User: The target is a bacterial 8-oxo-dGTP diphosphatase.

Target sequence: MFFVATGLLFDKNNRLLIYLRDDKPTISFPNHWDLFGGIIEEGESPEYALVREVKEEIGIDLISYYKFREYYSDSEDRPNWKYVFFAKIDYLPEELILNEGQRLTSINLKERFNYKFANILGRIIDDFANSELYCNYILKKA

Starting binder: SDDIIISFEEYKPFLLRQLAPYLTGEESRRLKNQELTPQEREAIIKKYGLSDDALIAEFEEEIRNR

Structure prediction before any mutation:
């Protein structure tokens, strides 16, 4: 069993930041849209893993974030628990440098069904779109 | 997709029932209030000689039969 930290990161315009995975036959979910995050290392908290991975992947220091939910999945016979967080960031996609993957964009959650998401991320994003947390923390200015 | 997706909110009542004979009061409180990381939760399960993989499989069978 391994553990993953995943971030629902919303830009200045309250749009969800997503990136397109490389189109390689040697990786899982090639050419699918993904969220930022990664494996929680031994001795590392989920919060620290999220901050570290976001820094590595798009070069920002994530300071403010909130817990959403935990999900178990067995996608591709790789059982894991995902710690899902959400946050607003003070950036637009064009202000960021993507260090892994094909490209970076942001979407309004109403558009989510137009995108082919990796793993269980489509379920996670849909759950968040229908949550009070989305309405209260993202659509309202805090 | 054929993939199994379980939220911890669905799993928690089952997990609490399975661990009830073993948990201390503090462990039970932290689990109920979701104050444990998955790693801490895994450590408690293993401490009592149980298996995360076996518990998840048993829960999957339970929800499949609903």

The structures and binding effects here all come from computation, not measurement.

The binder's D53, in helix 4, only grazes the target's M1. With D53L, would the complex be more or less stable?

Advisor: More stable, by prediction, so D53L is kept. Leucine rests against the target's M1 and P79, nonpolar side chains that probably suit it better than a charged aspartate.

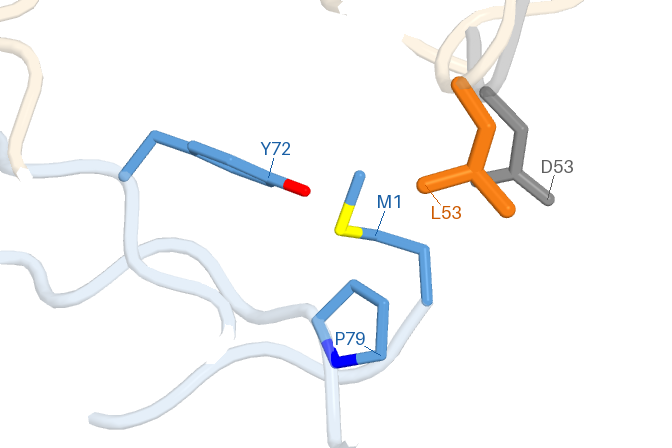
D53L, with the old side chain gray, the new one orange, and target residues M1, Y72 and P79 blue. Each close-up shows one of several predicted models, with close polar atoms joined by dashes; the text goes by what most predictions agree on, which may be fewer bonds.

User: In the binder's strand, I6 lies against the target's Y72, and their backbones hydrogen-bond. Tell me if I6L compromises binding.

Advisor: Yes, predicted binding is weaker, so I6 stays. Leucine keeps both interactions, leaving the drop unexplained by contacts. Isoleucine's beta-branched shape may favor the strand conformation.

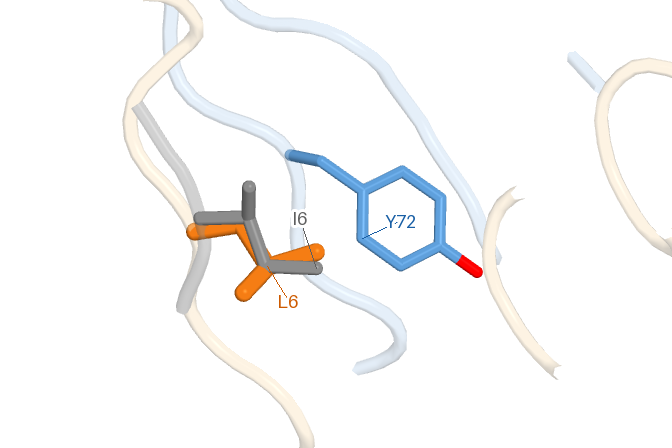
I6L beside the target's Y72.

User: The binder's I56, in helix 4, touches the target's Y72 and W81. Would I56K make a stronger or weaker binder?

Advisor: Far weaker, as modelled, and it is dropped. No reliable bound arrangement emerges, possibly because burying a charge against these aromatic rings is costly.

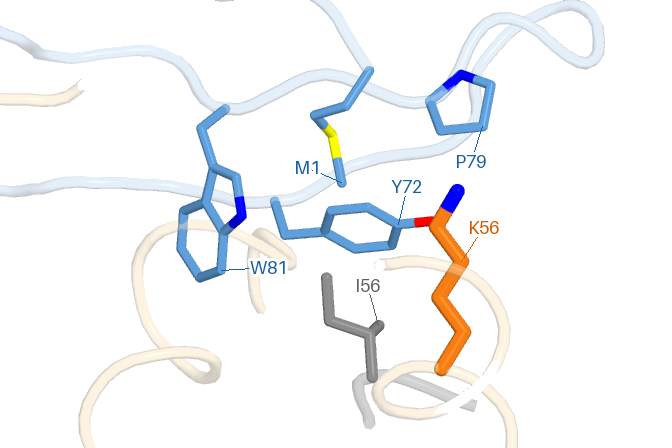
I56K laid onto the earlier design's pose, with target residues M1, Y72, P79 and W81.

User: Suppose that same isoleucine changes through I56L, together with E42R in helix 3, where the binder's E42 meets the target's F3. Is the complex more or less stable?

Advisor: Less stable, by prediction, so neither is kept. Arginine still meets F3, while leucine holds the target's Y72 but loses W81. Either replacement could be responsible.

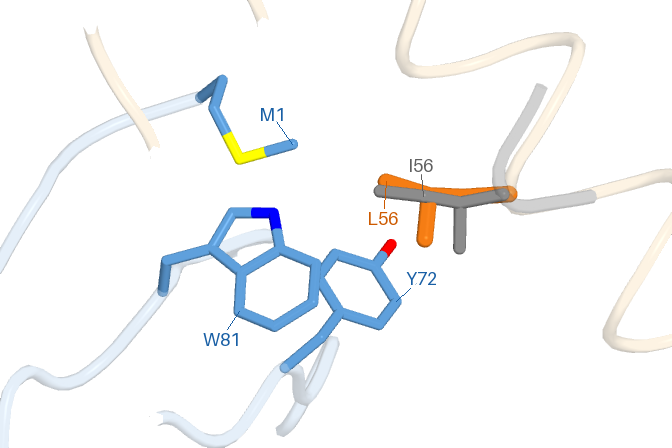
I56L among the target's M1, Y72 and W81.

User: The binder's I6 pairs with the target's Y72, which E60 in binder helix 4 only brushes. Do I6R and E60R compromise binding?

Advisor: Yes, severely in the model, and both are discarded. The binder's R6 and R60 form salt bridges with the target's D127 and D74, respectively. However, R6 loses the backbone bond to Y72 and sits near the target's positive R69 and R123. Disrupted strand pairing and repulsion may outweigh the gains.

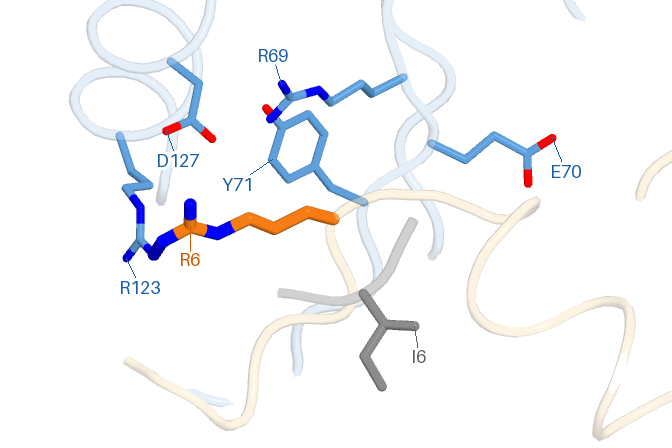
I6R, with the old binder laid onto the new pose, near target residues R69, Y71, R123 and D127.

User: The binder's strand residue S7 touches the target's Y71, and its Q39, in helix 3, skims the target's I40, E41, G43 and E44. Would S7E with Q39N bind more strongly or weakly?

Advisor: More strongly, by prediction, making this the best design so far. E7 keeps the Y71 contact and forms salt bridges with the target's R69 and R123, despite its D127 nearby. N39 meets the target's F3. Charge pairing plausibly helps, though neither replacement is tested alone.

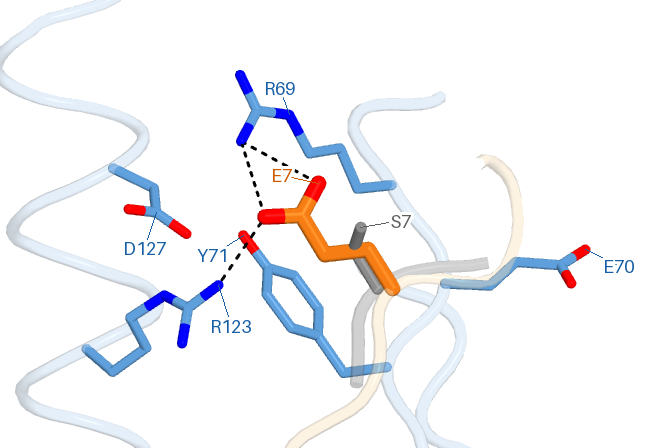
S7E with the target's R69, Y71, R123 and D127.

User: The binder's loop residue D3 hydrogen-bonds to the target's S75, near its negative D74. P38, in binder helix 3, nestles among the target's F3, I40, P46 and Y83. Would D3K plus P38M raise or lower stability?

Advisor: Computed stability falls sharply, so both are dropped. Lysine trades the hydrogen bond for a salt bridge to the target's E76, and methionine keeps proline's partners. Elsewhere, binder E7 loses target R123 and binder L53 loses target P79, perhaps reflecting a shifted fit.

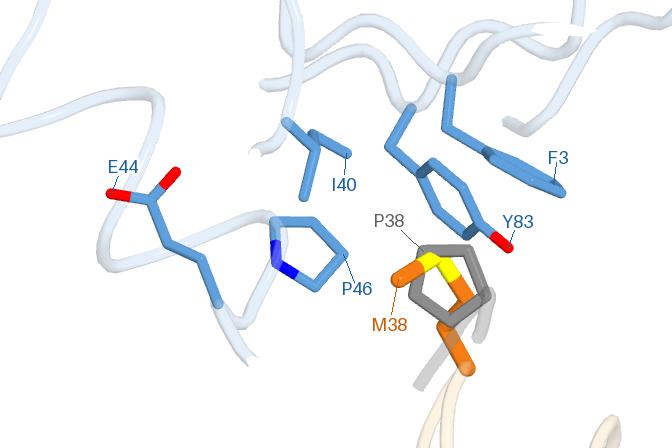
P38M among the target's F3, I40, P46 and Y83.

User: The binder's strand residue I5 leans on the target's I120 and R123. Tell me if I5L compromises binding.

Advisor: Yes, predicted binding suffers, and I5 stays. Leucine keeps those partners and adds the target's Y71, but the binder's E7 loses its salt bridge to R123. The different branching may disturb that arginine.

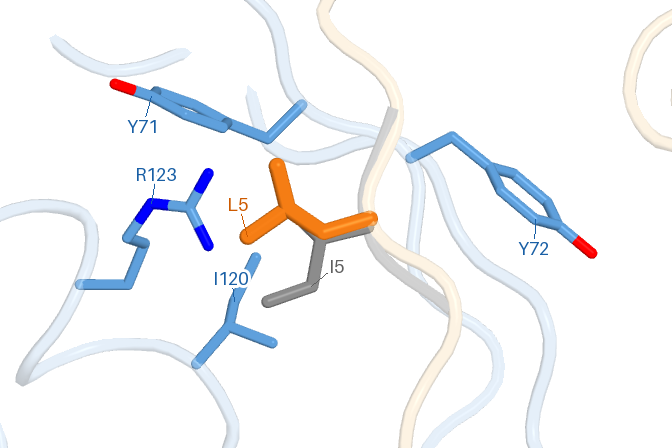
I5L with the target's Y71, I120 and R123.

User: In binder helix 1, F8 and Y11 touch the target's W81, and F8 also contacts its E70, bonding backbone to backbone. The binder's N39 meets the target's F3. Would F8H, Y11W and N39L together give a stronger or weaker binder?

Advisor: Much weaker, by prediction, and none is kept. The candidate has no dependable placement on the target. Disturbed packing around W81 is one possibility, but the replacements cannot be separated.

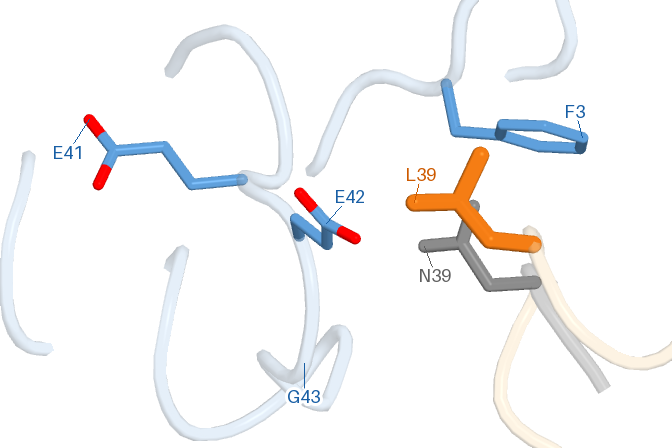
N39L near the target's F3, E41, E42 and G43.

User: In the binder's loops, I4 makes a backbone hydrogen bond to the target's D74, and Q34 grazes the target's K67 and E70. Binder E42 touches target F3. With I4V, Q34N and E42S, is the complex more or less stable?

Advisor: More stable, as computed, and all three carry forward. Valine keeps the hydrogen bond and settles against the target's Y72 and D74. Asparagine hardly reaches K67, and serine still meets F3. A closer fit beside the strand may help, though credit cannot be assigned.

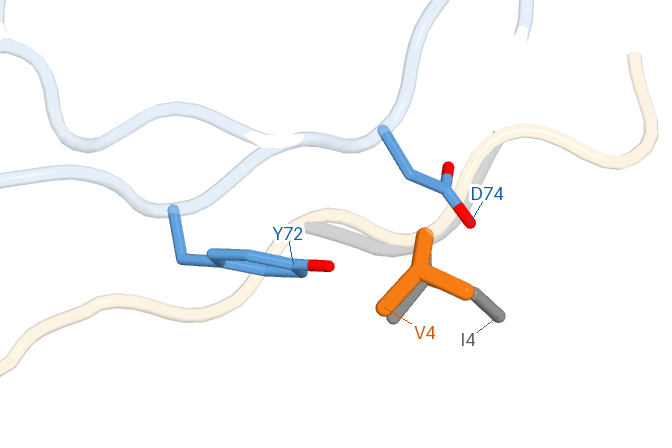
I4V beside the target's Y72 and D74.

User: The binder's N39 still touches the target's F3. Does N39Q, restoring the starting residue, compromise binding?

Advisor: It doesn't; predicted binding strengthens, giving the best design so far. Glutamine reaches the target's I40 as well as F3, probably through its extra length, although the binder's E7 loses its salt bridge to the target's R69. This hints that S7E drove the earlier paired gain, albeit in a different background.

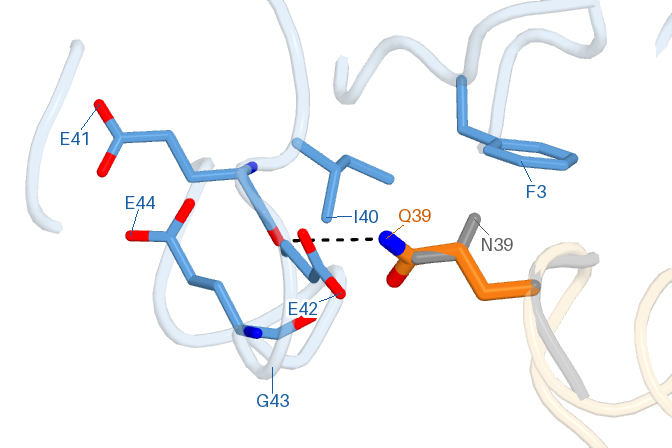
N39Q with the target's F3 and I40 through E44.

User: The binder's D52, in helix 4, rests on the target's M1. Would D52V make a stronger or weaker binder?

Advisor: Weaker, in the model, so D52 stays. Valine scarcely reaches M1, so it may add nonpolar surface without burying it.

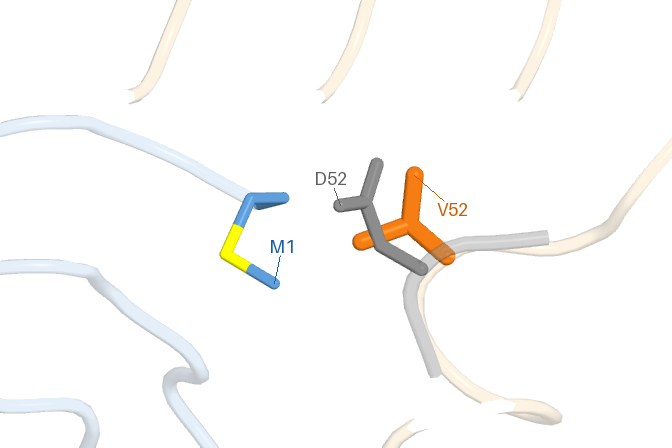
D52V beside the target's M1.

User: The binder's I6 pairs with the target's Y72, and its P38 now sits against the target's F3, W81 and Y83. Would I6Q with P38V make the complex more or less stable?

Advisor: Far less stable, by prediction, and both are rejected. There is no trustworthy bound structure to interpret. Glutamine may weaken nonpolar packing along the strand, or valine may fit the aromatic cluster poorly.

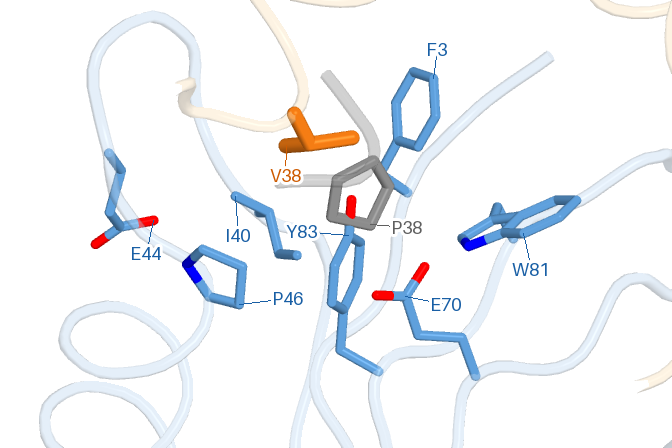
P38V with target residues including F3, W81 and Y83.

User: The binder's I56 currently touches the target's Y72. Tell me if I56L alone compromises binding.

Advisor: No, predicted binding is about the same, and I56 stays. Leucine contacts the target's Y72 and W81, so either nonpolar shape seems acceptable. That points toward E42R in the earlier paired loss, though the binder has since changed.

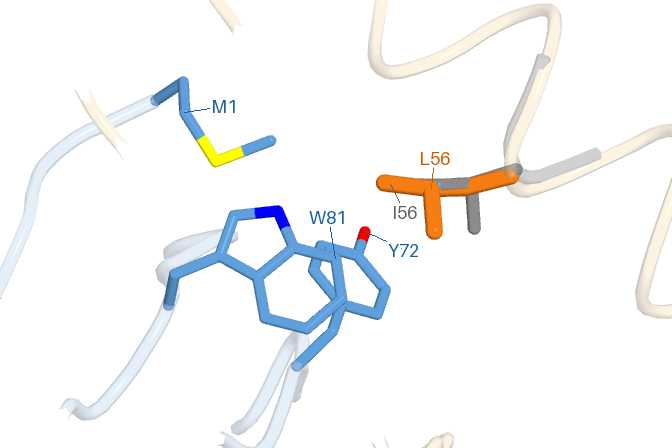
I56L near the target's M1, Y72 and W81.

User: The binder's D3 hydrogen-bonds to the target's S75, and its P38 meets the target's F3, W81 and Y83. Would you call D3T with P38R stronger or weaker?

Advisor: Far weaker, as computed, so neither is kept. Threonine loses the hydrogen bond, and arginine loses W81. Every candidate replacing P38 fares badly, suggesting that compact proline suits this cluster, but each also carries another replacement.

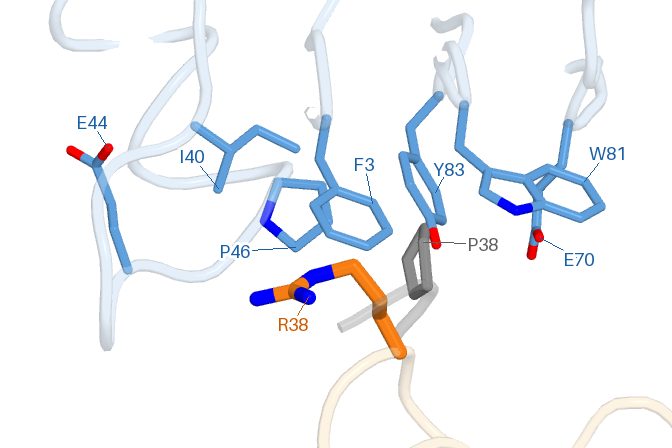
P38R with target residues including F3, W81 and Y83.

User: The binder's I5 lies against the target's I120 and R123. With I5V, would the complex be more or less stable?

Advisor: About equally stable, by prediction, so I5 remains. Valine keeps both partners. It shares isoleucine's beta-branching, which may explain why it is tolerated better than leucine.

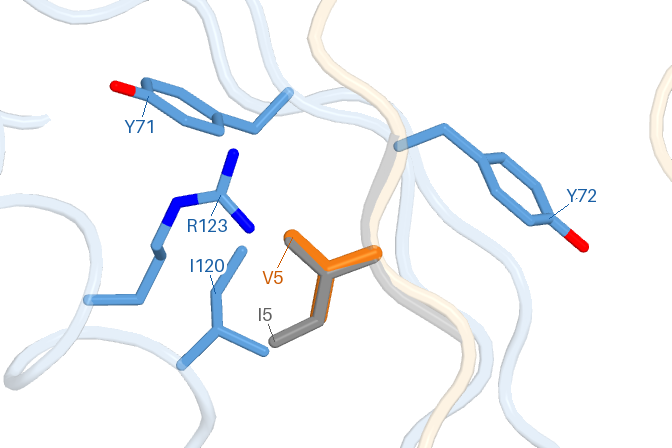
I5V with the target's Y71, I120 and R123.

User: The binder's F8 lies against the target's E70 and W81, with a backbone bond to E70. Does F8G compromise binding?

Advisor: Yes, predicted binding drops greatly, and F8 stays. Glycine keeps the backbone bond but loses the packing, and the binder's R41 loses its salt bridge to E70. The ring probably anchors this region, and glycine may also loosen helix 1.

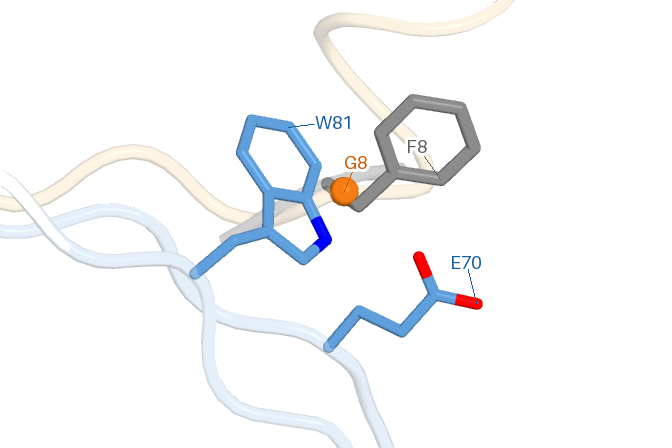
F8G beside the target's E70 and W81.

User: Which design is best overall?

Advisor: The one carrying I4V, S7E, Q34N, E42S and D53L, with glutamine back at position 39. It is predicted to bind far better than the start, with a confidently modelled interface.

Final binder: SDDVIIEFEEYKPFLLRQLAPYLTGEESRRLKNNELTPQERSAIIKKYGLSDLALIAEFEEEIRNR

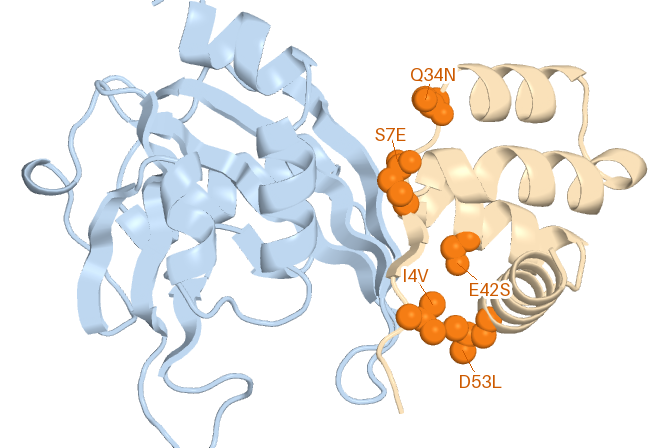
The whole final complex, with the target pale blue, the binder pale orange, and side chains that differ from the start as orange spheres.

User: What does this target want from a binder?

Advisor: The predictions favor backbone hydrogen bonds from binder positions 4, 6 and 8 to the target's D74, Y72 and E70. Along that stretch, they prefer beta-branched side chains, with isoleucine or valine at 5 and isoleucine at 6, and phenylalanine at 8 against the target's W81. Glutamate at 7 appears to suit the target's R69 and R123, although its salt bridges are absent from the final model.

In the binder's helices, they favor proline at 38 against the target's aromatic cluster, glutamine over asparagine at 39, aspartate over valine at 52, leucine at 53 by the target's P79, and isoleucine or leucine at 56 by its Y72.

They disfavor leucine at binder positions 5 and 6, lysine at 56 and glycine at 8. Polar residues at 6 and replacements of P38 also look risky, though that evidence comes only from combined changes.